A tyrosine, set on a helix among arginines and lysines, marked the binding site on the CRISPR system Cms protein Csm2 from Archaeoglobales. This protein was the target for an 80-residue minibinder. All structures and outcomes described here were computed, and no experiment has verified them.

Target sequence: MSEFVELFEKGDFVELGLEIYNEFKRIDKDKRIPRNKKYETKYNTVIKKLTEKYDPVRKSEDFFKLNDWDINKLSFIIATDSVARSLKTSQIRRILNMSTAIYRKIKEQKSGQSVTREITKLSYTLAYTLGRHKELEPLARVLNKAVSKLNDEKDYVKVHDFLQAVVAYHKLLGGD

Starting binder: MTPEEYREILEAAREVLRELLARARARGGDNEDLEDDIEDQIDFIDFLIDMSYNGDFNDAEDLEEPLAYLEELRDRLEAQ

Computed backbone of the complex, before any changes:
Amino acid sequence: MSEFVELFEKGDFVELGLEIYNEFKRIDKDKRIPRNKKYETKYNTVIKKLTEKYDPVRKSEDFFKLNDWDINKLSFIIATDSVARSLKTSQIRRILNMSTAIYRKIKEQKSGQSVTREITKLSYTLAYTLGRHKELEPLARVLNKAVSKLNDEKDYVKVHDFLQAVVAYHKLLGGD
Amino acid sequence: MTPEEYREILEAAREVLRELLARARARGGDNEDLEDDIEDQIDFIDFLIDMSYNGDFNDAEDLEEPLAYLEELRDRLEAQ
């Protein structure tokens, strides 16, 4: 069992994130690894091992049944893959700011029409951004699936919590 | 705010970004990342204008993030 998998199962995401950050930097600086092989190397060294123990595709199918620790694990894997793909902070921040607008309206107990409109804007922005930035694909896949299965608008808070965690881990992992 | 007022602000922002892009290109050095980010923001503003004509993204709240990021891009250029 790899050191990364052991830390992941223990939930020690700060230490795991620092270890992965160092490994990603090592791969980035290794001139023997061609630029077009950097992602594949990061995937095989780190991400594949984590996803074999915790499959983000399968877990996101029942997103709203996930407990808080599952949300943390899912967000960490998505952030790791996003950093490995070189997803920029600016793209995640654009999405987070829209999600914050949704979250604020829920906390203000505004009508469902107002919240639904903001969720629609998020969906349009995800589709647009993915068309220009394929590195968004892991994050967009989870968000689109979660939004499509959203029954009660108050449950969007869990989507917002997931996205906040992705942003935090993206920065820990050395996201630009 | 009217859709026309919303789009006028976006069009003004797009012109500011075009000026920033021209300045970034003129400076030389390793500005490719900044130029790419400015170009991406121009394309995003074009997207917002298109969605406005379709009846979406016409609220003052929808301008907050795009304008804030424009100012960040300006600050990055001026810090050089």
């Amino acid at each position: 069992m790899s050191e990364f998998v052991e830390l992941f199962e223990k939930g020690d995401f700060v230490e795991l994130g620092l270890e992965i950050y160092n490994e990603f930097k090592r791969i980035d600086k290794d001139k023997r690894i061609p630029r077009n092989k950097k992602y594949e190397t990061k995937y095989n060294t780190v991400i594949k091992k984590l996803t074999e123990k915790y499959d983000p595709v399968r877990k996101s199918e029942d997103f709203f049944k996930l407990n808080d620790w599952d949300i943390n694990k899912l967000s960490f894997i998505i952030a790791t893959d996003s950093v490995a793909r070189s997803l920029k902070t600016s793209q995640i921040r654009r999405i987070l700011n829209m999600s914050t607008a949704i979250y604020r309206k829920i906390k203000e107990q505004k009508s469902g029409q107002s919240v639904t409109r903001e969720i629609t804007k998020l969906s349009y922005t995800l589709a647009y951004t993915l068309g220009r930035h394929k590195e968004l694909e892991p994050l967009a896949r989870v968000l689109n699936k979660a939004v499509s299965k959203l029954n009660d608008e108050k449950d969007y808070v869990k989507v917002h919590d997931f996205l906040q965690a992705v942003v935090a881990y993206h920065k820990l992992l050395g996201g630009d | 705010m009217t859709p026309e007022e919303y789009r006028e602000i976006l069009e003004a922002a797009r012109e500011v970004l075009r000026e920033l892009l021209a300045r970034a290109r003129a400076r030389g050095g390793d500005n490719e990342d900044l130029e790419d980010d400015i170009e991406d923001q121009i394309d995003f503003i074009d997207f917002l204008i298109d969605m406005s004509y379709n009846g979406d993204f016409n609220d003052a709240e929808d301008l907050e993030e795009p304008l804030a990021y424009l100012e960040e891009l300006r600050d990055r250029l001026e810090a050089q």

Each round changed the current lead, initially the starting binder, and was judged against it.

The first round paired p.Phe47Val with p.Glu65Asp. Carrying both, the modelled complex appeared far less stable than the starting one. The binder's Phe47, on helix 2, had rested against target Tyr124, Thr125 and Tyr128, and its Glu65, on helix 3, against Arg94 and Asn97. No reliable binding arrangement emerged with the shorter side chains, and neither could be blamed alone.

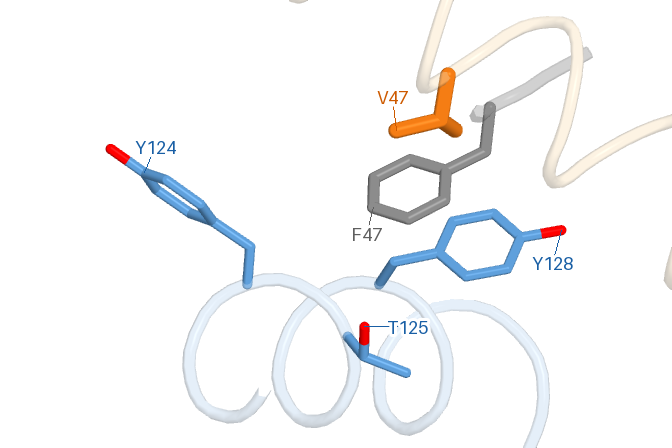
The p.Phe47Val change beside target Tyr124, Thr125 and Tyr128, with the old side chain gray, the new one orange and target residues blue. These views use one predicted model apiece and draw its polar contacts as dashes; the description keeps to bonds found in a majority of the models.

Round two combined p.Asp43Trp with p.Phe47Val. According to the structural model, they sharply decreased binding. The binder's Asp43, on helix 2, had formed a salt bridge with target Arg132. The variant sat differently, with Trp43 against target Thr125 and Tyr128 and Val47 over at Met98, suggesting that the bulky indole had taken over part of the phenylalanine's old site.

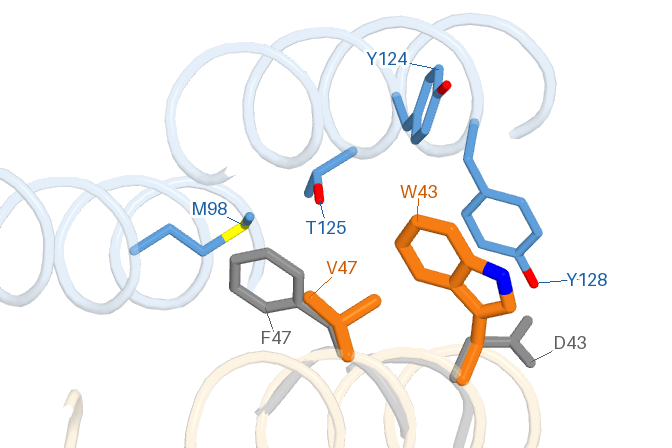
The p.Asp43Trp and p.Phe47Val changes near target Met98, Tyr124, Thr125 and Tyr128, with the old binder laid onto the new pose.

The p.Phe44Arg, p.Phe47Ser and p.Met51Arg variant, modelled with the target in round three, was seemingly a much weaker binder. Along helix 2, Phe44 had lain against target Arg94 and Tyr128, and Met51 against Tyr124. The variant found no dependable placement, plausibly because it removed a hydrophobic strip while adding positive charge opposite an already basic surface.

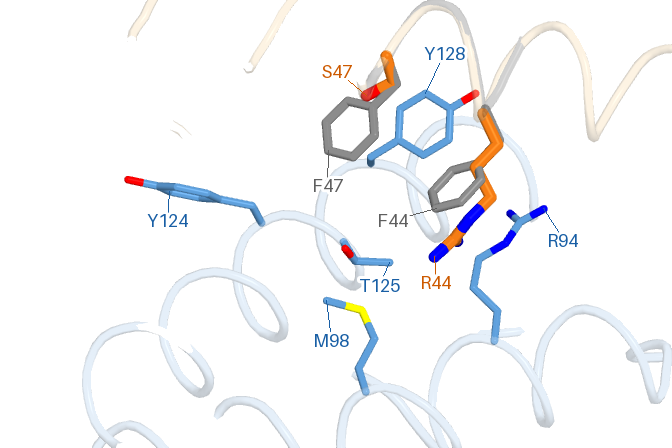
The p.Phe44Arg and p.Phe47Ser changes, laid onto the earlier pose, near target Arg94, Met98, Tyr124, Thr125 and Tyr128.

Once p.Met51Gln, p.Asp62Phe and p.Tyr69Gln were introduced in round four, the predicted interaction strengthened. The binder's Asp62, on helix 3, had paired with target Lys121 but lay near the like-charged Glu118. Phe62 instead nestled among Met98, Ala101, Ile102, Lys105 and Lys121, whose hydrocarbon portions suit a ring. Gln69 hydrogen-bonded to the backbone of target Ser90, where tyrosine had only packed, while Gln51 just grazed Tyr124. Filling the nonpolar patch probably helped, though no change was isolated. All three entered the current lead.

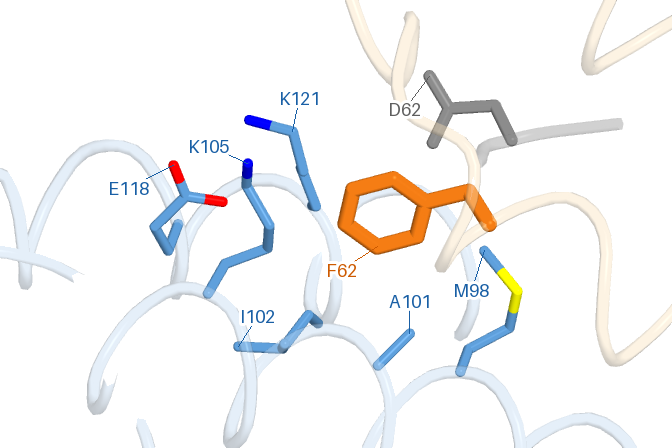
The p.Asp62Phe change among target Met98, Ala101, Ile102, Lys105, Glu118 and Lys121.

With p.Phe62Tyr, p.Glu64Asp and p.Glu65Thr, the round five binder was expected to bind much as before. Tyr62 kept most of the ring's packing, losing target Met98 but hydrogen-bonding to Glu118. Asp64 dropped a salt bridge to target Arg104, and Thr65 kept its packing but lost the bridge Glu65 now made with Arg94. Gains and losses may have cancelled, and the current lead stayed.

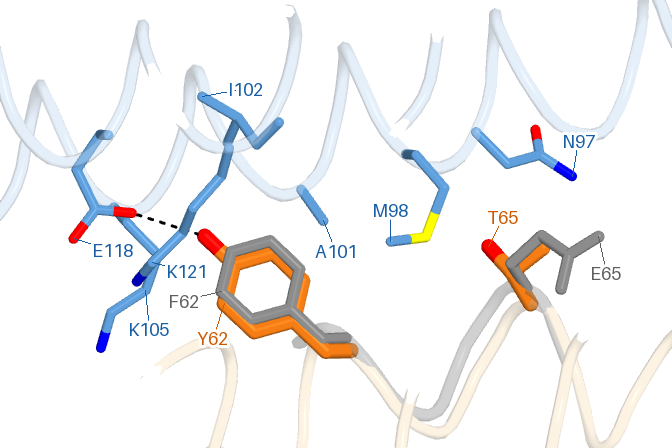
The p.Phe62Tyr and p.Glu65Thr changes near target Asn97, Met98, Ala101, Ile102, Lys105, Glu118 and Lys121.

In round six, the p.Asp37Met and p.Asp59Ile variant looked like a far worse binder in the model. The binder's Asp37, on helix 2, had paired with target Lys88, and its loop residue Asp59 with Lys105. Hydrophobic side chains could supply neither salt bridge, which may explain why no convincing complex formed.

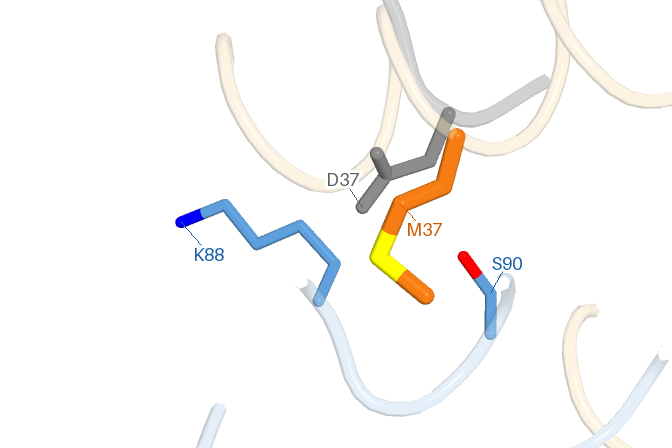
The p.Asp37Met change beside target Lys88 and Ser90.

Carrying p.Asp43Ser and p.Phe57His, the computed complex of round seven appeared less stable than that of the current lead. Ser43 exchanged the salt bridge to target Arg132 for hydrogen bonds to Arg132 and Tyr128. In the binder's loop, Phe57 had leaned on target Met98, Lys121 and Tyr124, whereas the smaller, more polar His57 held no lasting contact. That lost packing seemed the likelier cause.

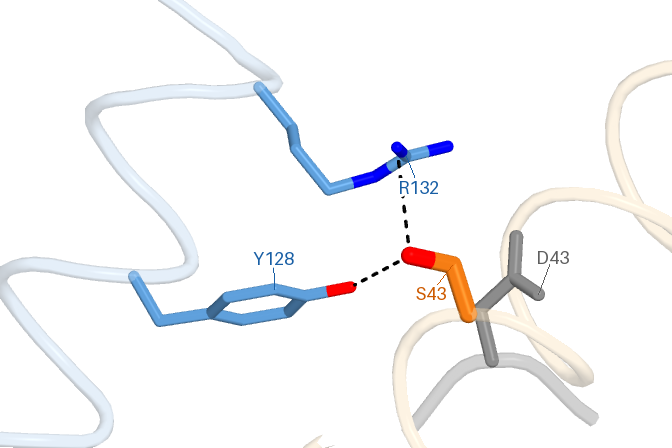
The p.Asp43Ser change beside target Tyr128 and Arg132.

Round eight made the single change p.Asp59Glu. According to the model, it greatly decreased binding. Glu59 kept the salt bridge to target Lys105 but no longer packed against it. Elsewhere, the binder's Phe44 lost target Met98, Asp56 lost Lys121 and Glu61 lost Lys105, although some new contacts appeared. One extra methylene may have unsettled the loop, so preserving charge was evidently not enough.

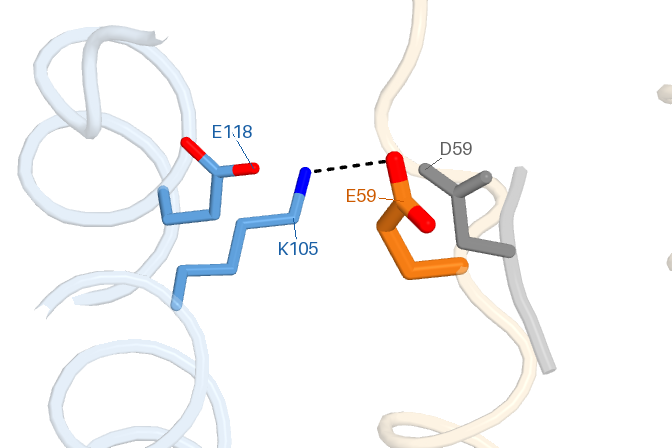
The p.Asp59Glu change near target Lys105 and Glu118.

The p.Asp43Asn, p.Gln51Met and p.Phe62Ser variant of round nine, modelled in complex, was seemingly a far weaker binder. Asn43 still lay against target Arg132 without the salt bridge, and Met51, like glutamine, hardly reached Tyr124. Ser62 offered a hydrogen bond to target Lys121 but vacated the patch around Met98, Ala101 and Ile102, probably the costliest difference.

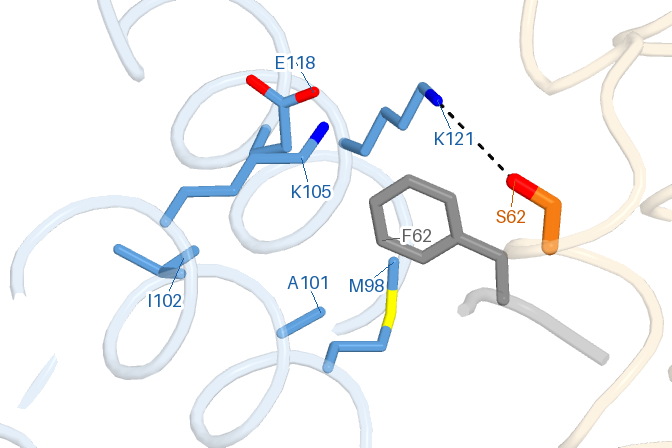
The p.Phe62Ser change among target Met98, Ala101, Ile102, Lys105, Glu118 and Lys121.

Once p.Glu65His was introduced alone in round ten, the predicted interaction weakened greatly. His65 still touched target Arg94 and Asn97 but lost Met98 and the salt bridge to Arg94, and the binder's Gln69 lost its hydrogen bond to Ser90. Threonine had been tolerated without that bridge, so the ring's shape may have mattered more than the missing charge.

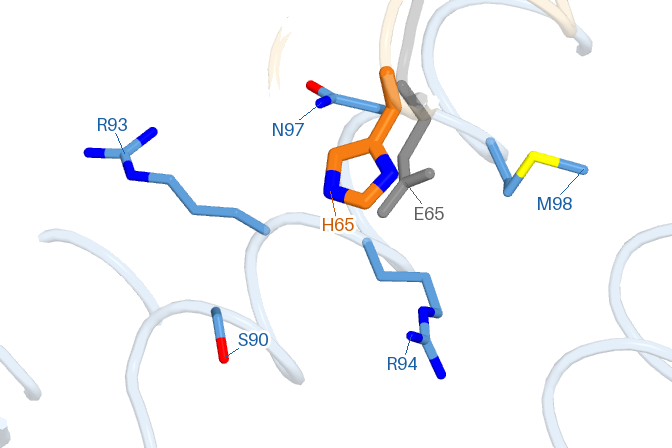
The p.Glu65His change near target Ser90, Arg93, Arg94, Asn97 and Met98.

With p.Glu65Asp and p.Ala68Ser in round eleven, the binder was predicted to hold the target more tightly. Asp65 gave up Met98 and the Arg94 salt bridge, but stayed against target Arg94 and gained a hydrogen bond to Asn97. Ser68, like alanine, only brushed Asn97, while the binder's Glu72 gained a salt bridge to Arg93. Both changes joined the current lead. In hindsight, this cast suspicion on Val47 in round one, although the background differed.

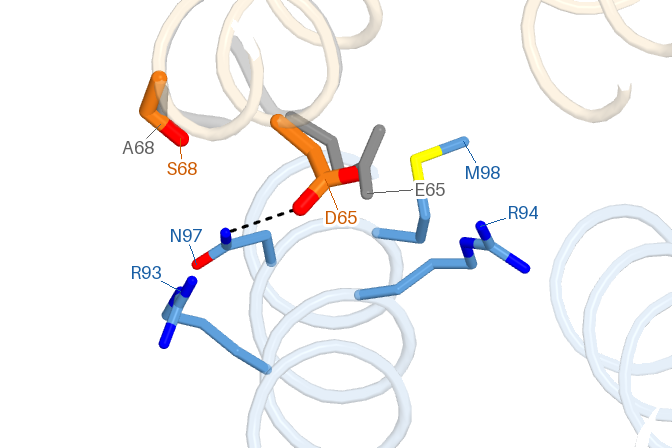
The p.Glu65Asp and p.Ala68Ser changes near target Arg93, Arg94, Asn97 and Met98.

In round twelve, the p.Phe47Met and p.Glu72Gln variant looked like a much poorer binder in the model. It removed the ring lying against target Tyr124 and Tyr128, along with the charge that paired with Arg93, and no trustworthy complex resulted. Methionine, though hydrophobic, may have been a poor substitute for a flat aromatic face.

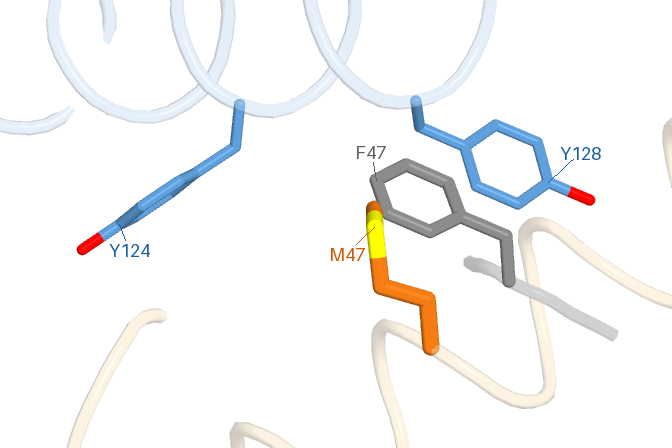
The p.Phe47Met change beside target Tyr124 and Tyr128.

Carrying p.Phe57Tyr, p.Phe62Gln and p.Glu72Tyr, the modelled complex of round thirteen appeared far less stable. Both of these binder phenylalanines had packed on target Met98 and Lys121, and Glu72 had paired with Arg93. The variant could not be placed with confidence. More polar groups around Met98 offered one explanation, but the three effects were inseparable.

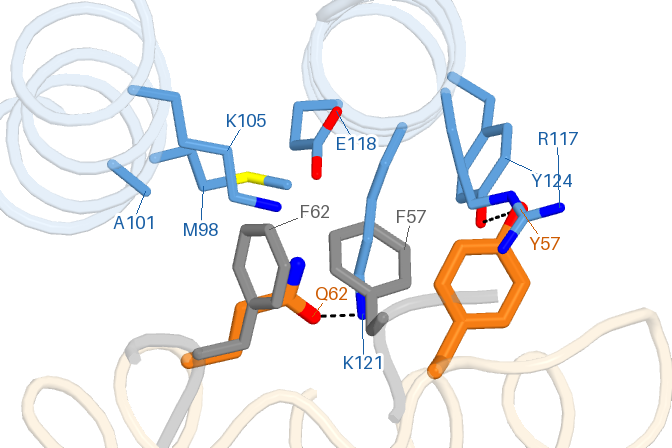
The p.Phe62Gln and p.Phe57Tyr changes near target Met98, Ala101, Lys105, Arg117, Glu118, Lys121 and Tyr124.

Round fourteen introduced p.Phe47Gln by itself. According to the model, it steeply decreased binding. With a flexible, polar amide replacing the ring against target Tyr124 and Tyr128, no credible binding mode remained. This isolated the binder's position 47 and supported reading its phenylalanine as an anchor.

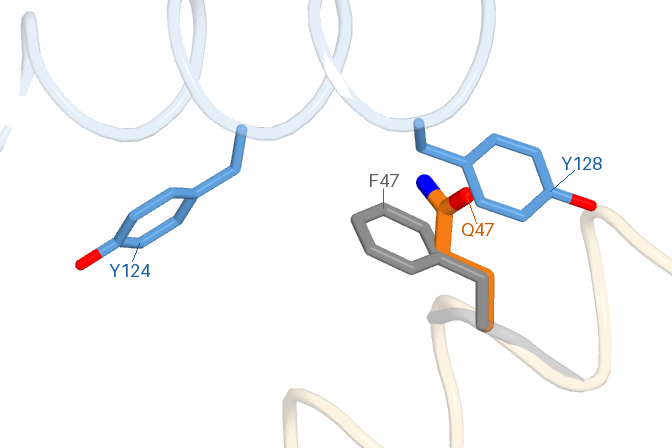
The p.Phe47Gln change, laid onto the earlier pose, beside target Tyr124 and Tyr128.

The p.Asp43Gly variant of round fifteen, modelled with the target, was seemingly a stronger binder, and it became the current lead. Gly43 kept the backbone hydrogen bond to target Tyr128 but surrendered the packing and salt bridge with Arg132. The contacts did not explain the gain, especially as glycine usually destabilizes helices. The result did suggest that accompanying changes had driven the losses seen with Ser43 and Asn43.

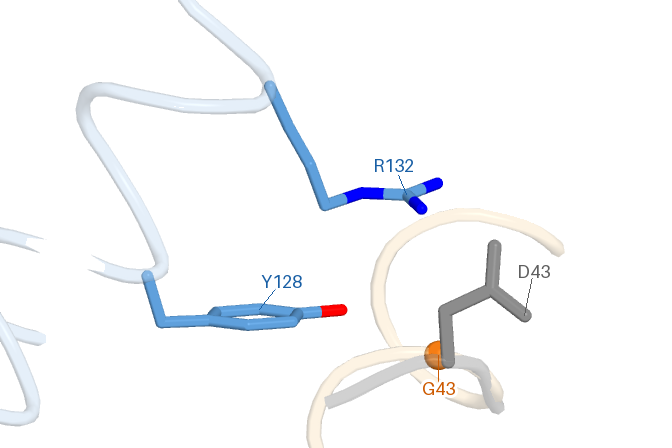
The p.Asp43Gly change beside target Tyr128 and Arg132.

Once p.Asp37Gln, p.Ser68Glu and p.Gln69Met were introduced in round sixteen, the computed interaction weakened. Gln37 lost the salt bridge to target Lys88 and merely skimmed Ser90, while Met69 packed on Ser90 without the backbone hydrogen bond. Glu68 gained a salt bridge to target Arg93 and a hydrogen bond to Asn97, which apparently did not compensate.

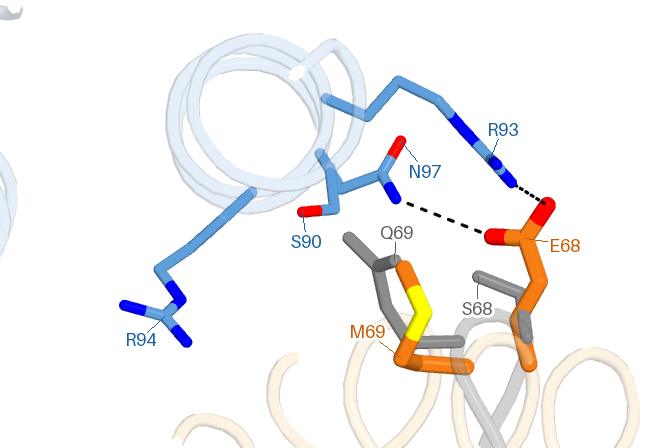
The p.Gln69Met and p.Ser68Glu changes near target Ser90, Arg93, Arg94 and Asn97.

With p.Asp56Pro and p.Glu72His in round seventeen, the binder was expected to bind much less tightly. In the current lead, loop residue Asp56 had regained a salt bridge to target Lys121, whereas Pro56 lay against Arg117 instead. His72 made no persistent contact, though Glu72 had by then scarcely reached Arg93. The binder's Phe44 also lost Met98, so the rigid proline may have shifted the fit.

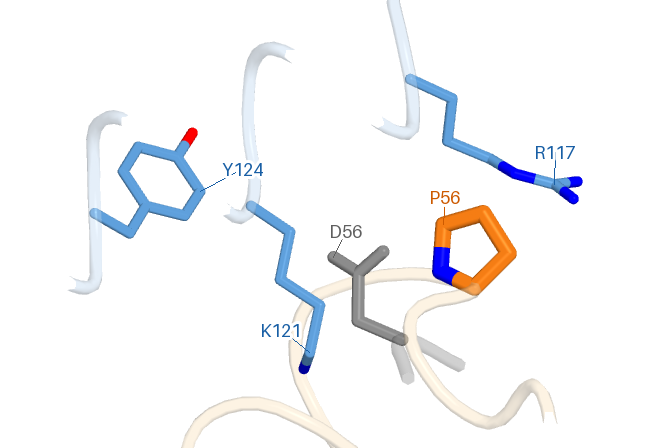
The p.Asp56Pro change near target Arg117, Lys121 and Tyr124.

The best design overall came from round fifteen and carried p.Asp43Gly, p.Met51Gln, p.Asp62Phe, p.Glu65Asp, p.Ala68Ser and p.Tyr69Gln. It was predicted to bind far better than the starting binder, through a confidently modelled interface.

Final binder: MTPEEYREILEAAREVLRELLARARARGGDNEDLEDDIEDQIGFIDFLIDQSYNGDFNDAEFLEDPLSQLEELRDRLEAQ

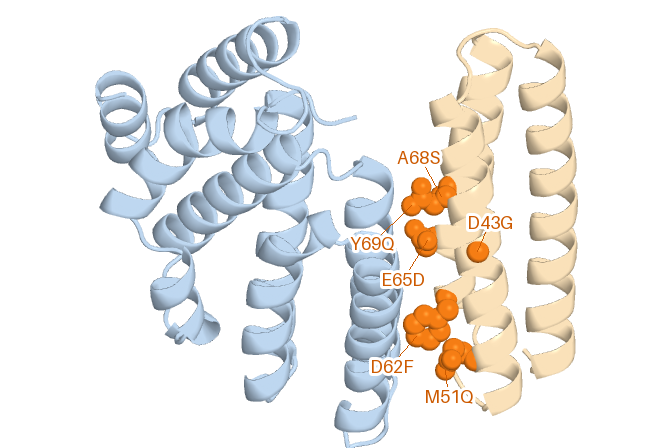
The final complex, with the target pale blue, the binder pale orange and side chains that differ from the start as orange spheres.

Taken together, the predictions favored an aromatic core on the binder: Phe47 against target Tyr124 and Tyr128, Phe44 against Arg94, Met98, Thr125 and Tyr128, Phe57 against Met98, Lys121 and Tyr124, and Phe62 on the patch around Ala101 and Ile102. The evidence was most direct for position 47, and tyrosine seemed tolerable at 62.

Around that core, they favored acidic binder residues facing the target's basic ones: Asp37 for Lys88, Asp56 for Lys121, Asp59 for Lys105 and Glu64 for Arg104. Asp40, which bridged target Arg94 and Arg132, was never varied. The preferred binder also had glycine at 43, a short polar side chain at 65 facing target Asn97, and glutamine at 69 to reach the Ser90 backbone.

The predictions argued against replacing the core rings with smaller or nonaromatic side chains, stripping the acids at 37, 56 and 59, lengthening Asp59 or placing histidine at 65. Salt bridges alone were an unreliable guide, since every improving round gave one up.